Editing a minibinder against the strands of a FecR domain

The binder covered two short strands, and the loop residues beside them, on a FecR domain-containing protein from Gammaproteobacteria. This surface offered backbone groups for hydrogen bonding, a nonpolar patch of valines and leucine, and several polar side chains, including an arginine.

The target sequence, possibly one domain of the protein, was: MLRVLGLAAGVGGAAWLAREEGAILLADHRTAPGQRLAVELEDGSRLLLNTRSAVDVRFDAGQRLLRLRAGEILLESAAMHGRRDARPLIVATEHGAVQALGTRFTVRLFDGRTVVNV

The starting minibinder, 66 residues long, was: SGDMRFEFIFDAENKKSTIIYRKGDKIIEKTVPGEFAMLKFDEEKNAYIVYDKDGNVLLTVSADDD

Modelled complex:
Amino acid sequence: MLRVLGLAAGVGGAAWLAREEGAILLADHRTAPGQRLAVELEDGSRLLLNTRSAVDVRFDAGQRLLRLRAGEILLESAAMHGRRDARPLIVATEHGAVQALGTRFTVRLFDGRTVVNV
Amino acid sequence: SGDMRFEFIFDAENKKSTIIYRKGDKIIEKTVPGEFAMLKFDEEKNAYIVYDKDGNVLLTVSADDD
């Protein structure tokens, strides 16, 4: 009984962790613990990833979507750098989205919460 | 002046969102019916507007100190 329960819990936990790490590894931009990364996006926005972060870039004709999968980003929008783009700039998380927060803001996934600093 | 900070927590069982934000020197906690879906700044109103998934306004927070 205990061996079966231990095995089932171990297998389920390992599979869940592998799936989560796979999504982070497949992210368009990602950072390791202790690593930070600055990325210039095609619209001229600057995206700064804090440690242990992962973000996908999904720009199309209708919107400039960033999907934050883990961690924290700072976004300096294209308008901050003198460029205009009429498409809405949206940061989406599993908990919701943020739009039009001015030229500079952060979004963090933390403990089941979305934390936004403007 | 300075930074605005928002924290969003959704209680799916009761279909309520808790929004925690700073106003002046105070931390304000509001629980509103509905699921948080979008935080947006409205420049004409100089306000942050929180929407549910259906586009209804859950909360408006003025950026004015007045």

The binder's first strand paired with the target backbone, M4 with V118, F6 with V116 and F8 with T114, while binder E7 formed a salt bridge with target R113. Its fourth strand paired with target A97 and Q99 through A37 and L39. Throughout, residues numbered 94 and above belong to the target, and the rest to the binder. Each variant was made from the running best and compared with it. All structures and effects on binding came from computation rather than measurement.

The F8E variant was expected to be a weaker binder than the start. Glutamate kept the backbone hydrogen bond to target T114, which suggested that the cost lay in the side chain: a charged group had replaced a nonpolar ring near target V116.

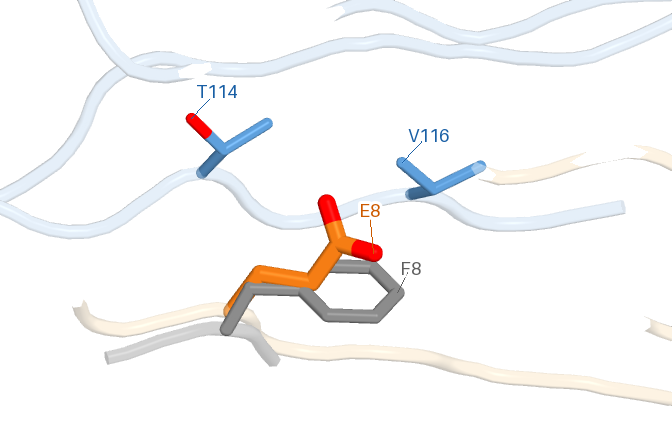
F8E beside target T114 and V116, with the old side chain in gray, the new one in orange and target residues in blue. Only one of the repeated predictions is pictured each time, with dashes for its possible hydrogen bonds; a bond that most other predictions lack is treated as absent in the text.

Together, A37I, K40D and F41Y in the fourth strand gave a weaker predicted binder. The pose shifted, and position 37 lost its backbone bond to target A97. Residue 40 moved from target Q99 to L101, and Y41 made no lasting contact. Disturbed strand pairing was a plausible cause, though no single edit could be blamed.

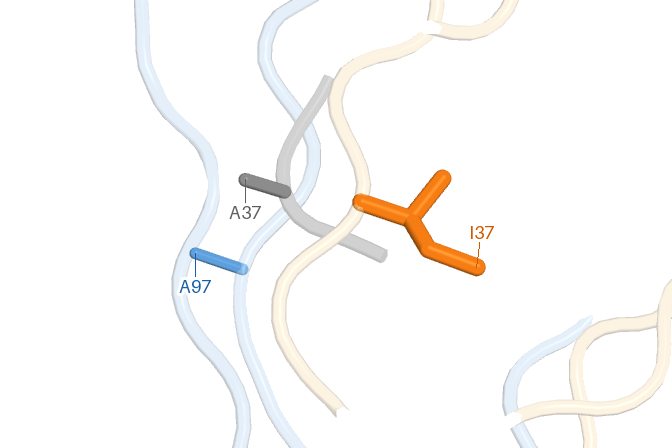
A37I near target A97, with the old binder laid onto the new pose.

F8Y was expected to make a weaker binder. Tyrosine retained the backbone bond to target T114 and also rested against that residue, while binder F10 reached target H95. However, the salt bridge between E7 and target R113 disappeared, a loss that may have outweighed the added packing.

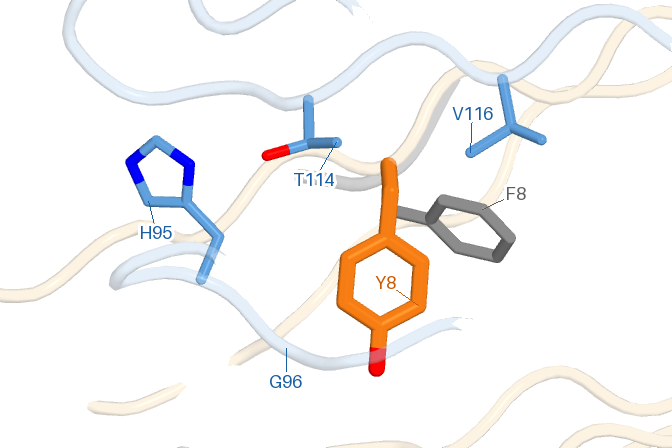
F8Y among target H95, G96, T114 and V116.

With L39Q, the design was expected to be a far weaker binder. Leucine had bonded through its backbone to target A97 and Q99 while nestling against V98, L101 and V116. With glutamine, the binder could not be placed reliably. A polar amide probably suited this nonpolar patch poorly.

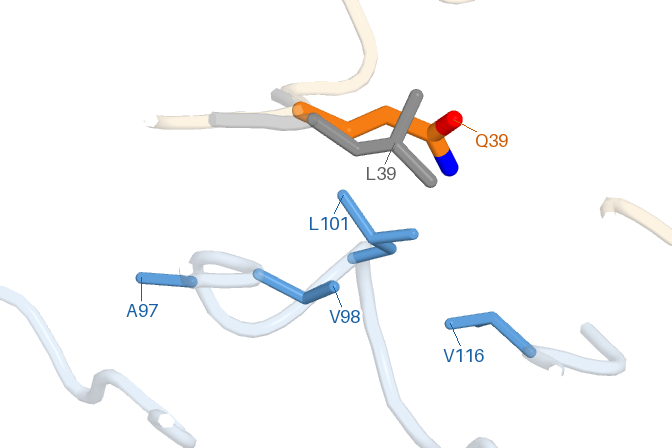
L39Q with target A97, V98, L101 and V116.

A weaker binder was predicted for R5L. In the first strand, arginine had lain across target V115 and N117, whereas leucine touched only N117. The shorter, branched side chain apparently could not span the same surface. The starting design remained the running best.

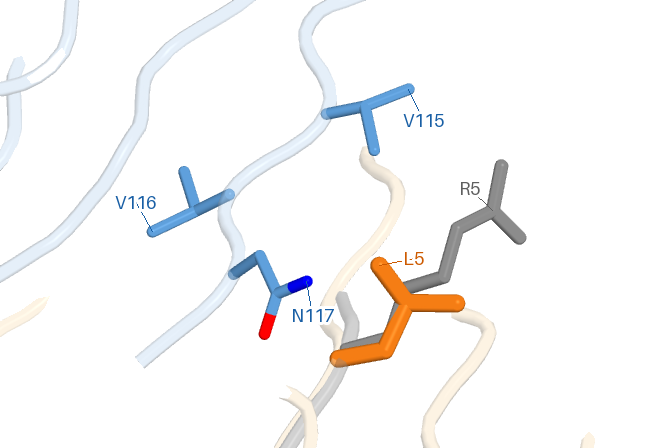
R5L opposite target V115, V116 and N117.

K23H was expected to be a stronger binder and became the running best. Neither lysine nor histidine at this second-strand position held any lasting contact with the target. Binder F8 gained packing against target T114, but the contacts did not explain how the edit helped.

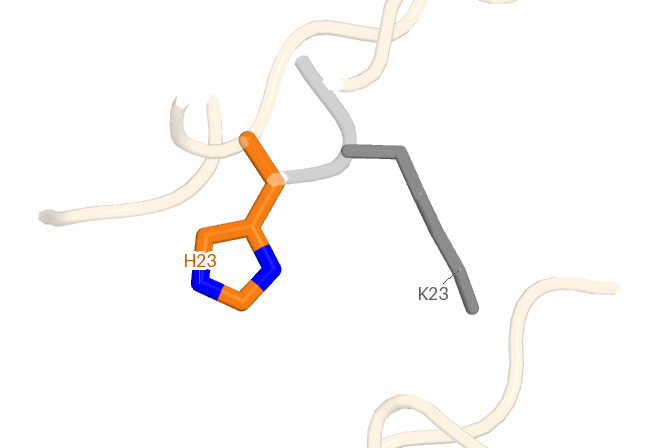
K23H, with no target residue close enough to be drawn.

Combining M4Y, A37I and L39V produced a weaker predicted binder. It adopted a different pose, in which Y4 leaned on target N117 and V118 without the former backbone bond. I37 bonded to target A97 and Q99, but V39 kept only the bond to Q99 and lost leucine's nonpolar contacts. That loss may have mattered, although the edits were not separated.

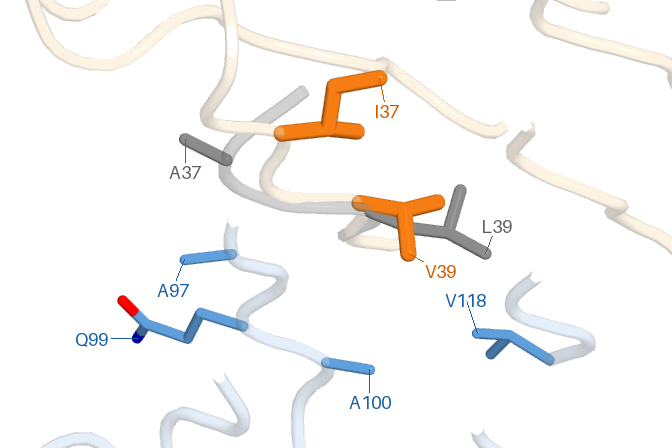
L39V and A37I near target A97, Q99, A100 and V118, with the old binder laid onto the new pose.

The variant carrying D3K and A37G was expected to bind about as well as the running best, and was not carried forward. Loop residue 3 kept its backbone bond to target V118, as did residue 37 to A97, and binder M38 gained contact with target Q99. Both edited positions engaged the target through the main chain, which may explain the tolerance.

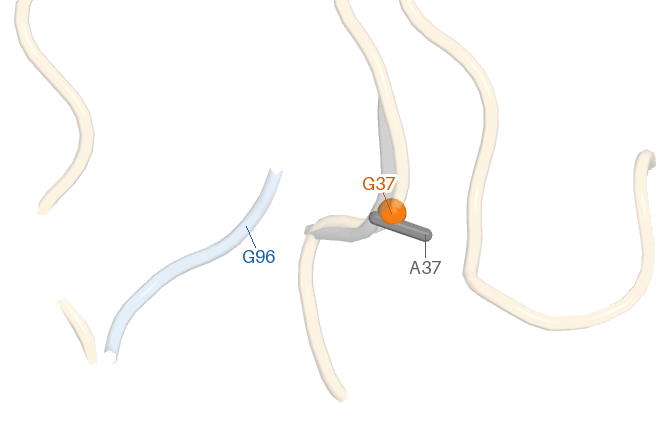
A37G beside target G96.

M4H, R5Q and F10Y, all in the first strand, yielded a stronger predicted binder and were kept. Glutamine preserved arginine's contacts with target V115 and N117 and added a hydrogen bond to N117, a natural pairing between amides. H4 retained the backbone bond to target V118, and Y10, like phenylalanine, only grazed H95 and G112. The new hydrogen bond was the most visible explanation, but R5Q was never tried alone.

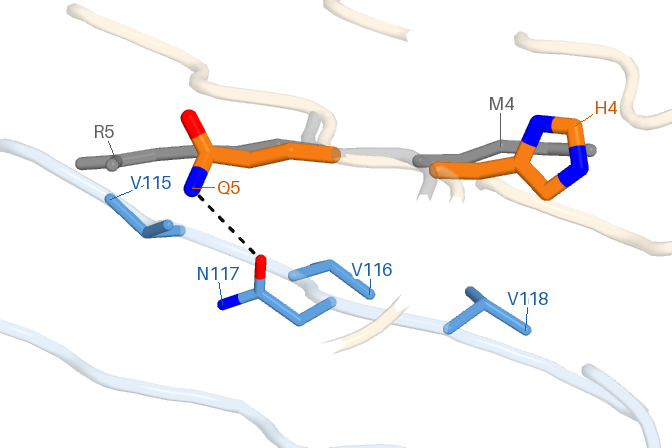
R5Q and M4H along target V115, V116, N117 and V118.

The E7M variant was expected to be a weaker binder. Methionine lay against target R113 and V115 but, being neutral, could not reproduce glutamate's salt bridge with the arginine. Packing seemed an inadequate substitute for complementary charge.

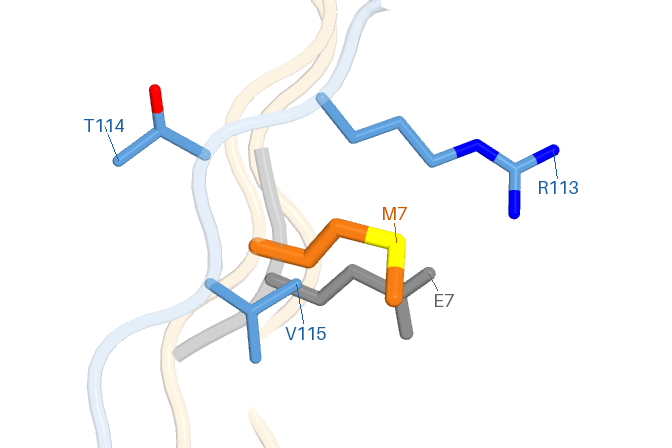
E7M facing target R113, T114 and V115.

For E7Y with I9L, the prediction was a far weaker binder. Tyrosine kept contact with target V115 but gave up the salt bridge, and binder Q5 lost its own contact with V115. L9 touched target R113 as isoleucine had, and F8 gained contact with target V116. The missing charge probably contributed again, though the size of the drop could not be assigned to either edit.

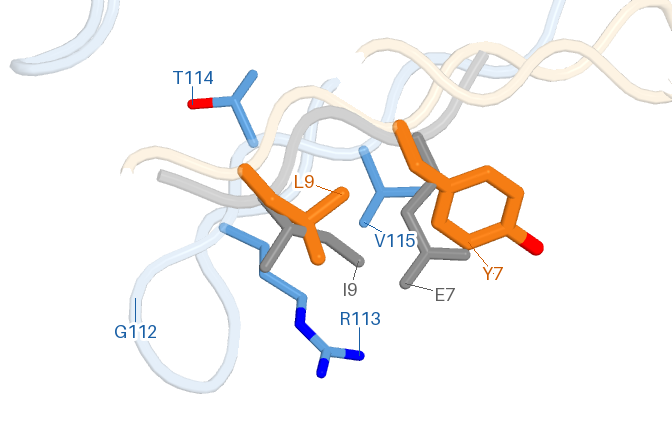
E7Y and I9L with target G112, R113, T114 and V115.

F36D and F41T left predicted binding about the same and were not retained. In the loop, aspartate only brushed target G96, where phenylalanine had packed. T41 still met target L101 but lacked the backbone bond to Q99 that F41 made in the running best. Binder F8 traded packing against target T114 for H95 and V116, while L39 lost V116. These changes may have offset one another.

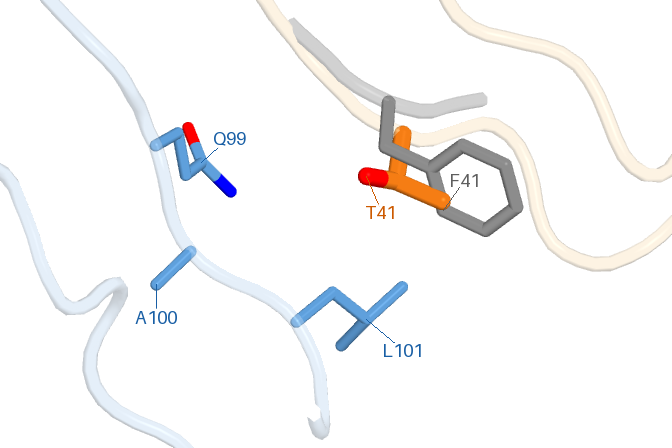
F41T near target Q99, A100 and L101.

A37L paired with T60E was expected to be a stronger binder, and this variant became the running best. L37 kept the backbone bond to target A97 and added one to H95, while binder Y10 settled against target H95, G112 and R113. M38 lost contact with target V98. Position 60, in the sixth strand, had no persistent target contact before or after. Extended pairing and a better seated Y10 could account for the gain, but a contribution from E60 could not be excluded.

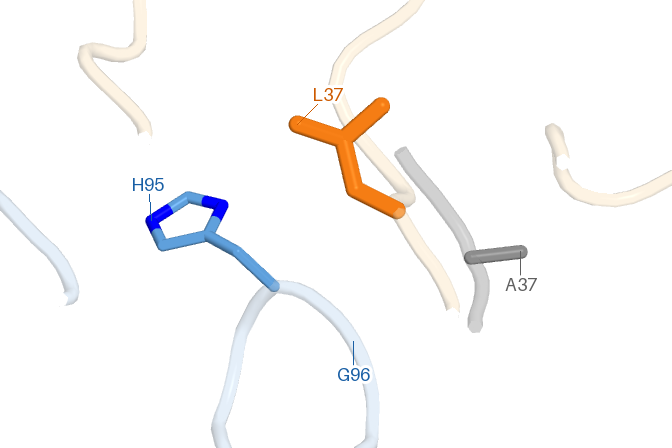
A37L beside target H95 and G96.

Introducing F8L, E35A and K40R gave a weaker predicted binder. L8 held the backbone bond to target T114 but lost the ring's packing there. Loop residue 35 lost a faint contact with target H95, and R40 met Q99 as lysine had. Binder Y10 also lost its contacts with target G112 and R113 and the hydrogen bond it had been making to T114, suggesting that the disturbance spread along the first strand.

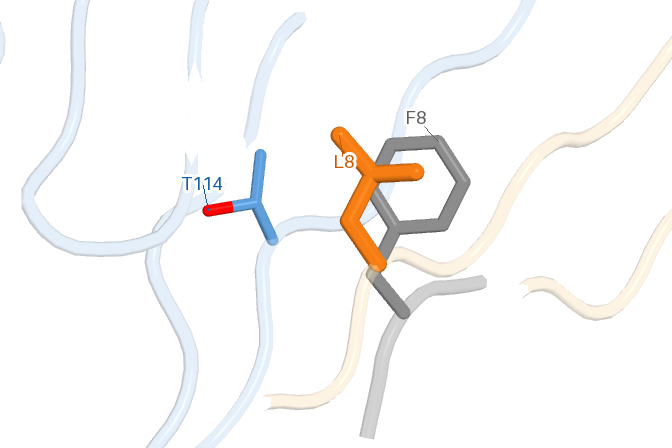
F8L next to target T114.

A weaker binder was expected from F8M, Y10E and F36L. Methionine preserved the contacts with target T114. E10 still touched target H95 and made a backbone bond to G112, but it gave up tyrosine's other contacts and brought a negative charge close to target E94, where repulsion was likely. L36 only skimmed the surface, and L37 lost its bond to target H95, so several causes were possible.

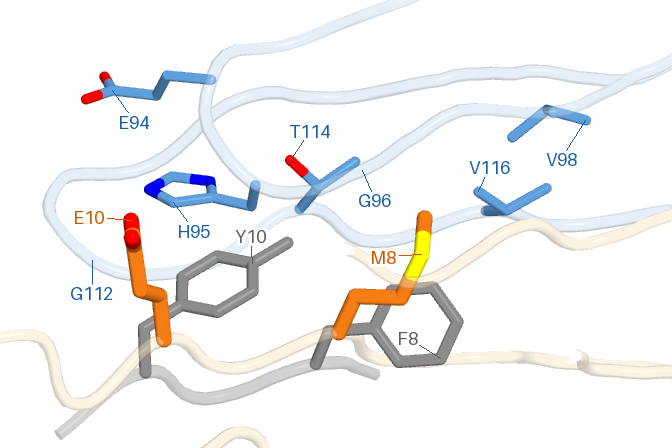
F8M and Y10E among target E94, H95, G96, V98, G112, T114 and V116.

The H4N, F8Y and F41L variant was expected to be a weaker binder. N4 and Y8 kept their predecessors' contacts, while L41 stayed against target L101 but lost the backbone bond to Q99. Binder Y10 lost its packing with target G112 and R113 and its hydrogen bond to T114. As with F8Y alone, tyrosine at position 8 coincided with the loss of a neighbor's polar interaction, perhaps because the extra hydroxyl was hard to accommodate.

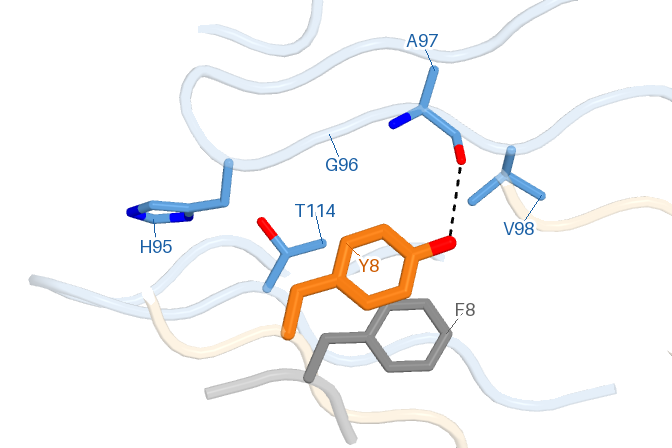
F8Y with target H95, G96, A97, V98 and T114.

D3H with F6Y made for a weaker predicted binder. Residue 3 remained at the fringe of target V118, and Y6 added packing there while keeping its backbone bond to V116. Binder F8 gained contacts with target H95 and G96, and F36 with A97. Yet Y10 again lost its interactions with target G112 and R113 and its hydrogen bond to T114, which may have been worth more than these additions.

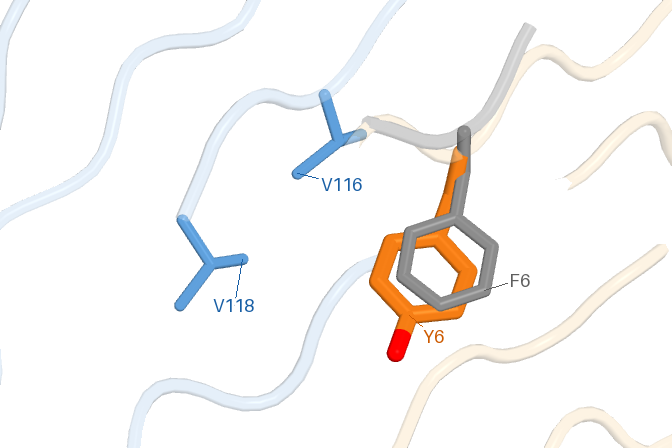
F6Y beside target V116 and V118.

The best design overall carried M4H, R5Q, F10Y, K23H, A37L and T60E. It was expected to be a far stronger binder than the start, and its interface was predicted with confidence.

Its sequence was: SGDHQFEFIYDAENKKSTIIYRHGDKIIEKTVPGEFLMLKFDEEKNAYIVYDKDGNVLLEVSADDD

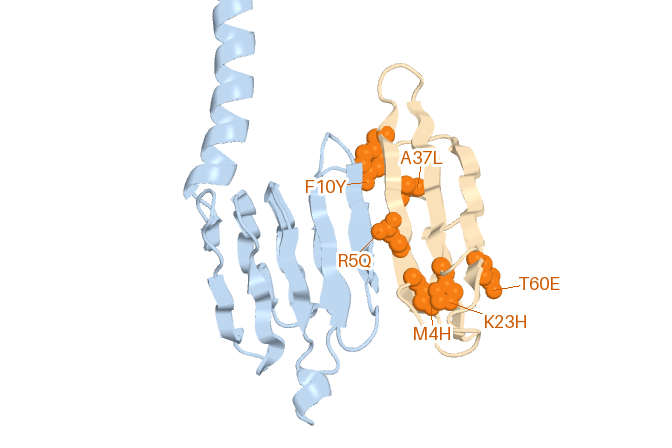
The whole final complex, with the target in pale blue, the binder in pale orange and side chains that differ from the start as orange spheres.

Against this target, the predictions favored backbone pairing along both strands: binder positions 4, 6 and 8 with target V118, V116 and T114, and positions 37, 39 and 41 with target H95, A97 and Q99. The clearest side-chain preferences were leucine at 39 for the nonpolar patch around target L101 and V116, glutamate at 7 opposite R113, and phenylalanine at 8. Combined edits also supported glutamine at 5 to hydrogen bond with target N117, leucine at 37, and tyrosine at 10 seated among target H95, G112, R113 and T114. Histidine at 23 was favored without an evident contact. The predictions disfavored a polar residue at 39, loss of the charge at 7, and acidic residues at 8 or, less certainly, 10. Added packing did not compensate in variants that also disturbed the strand pairing, the salt bridge or the seating of Y10.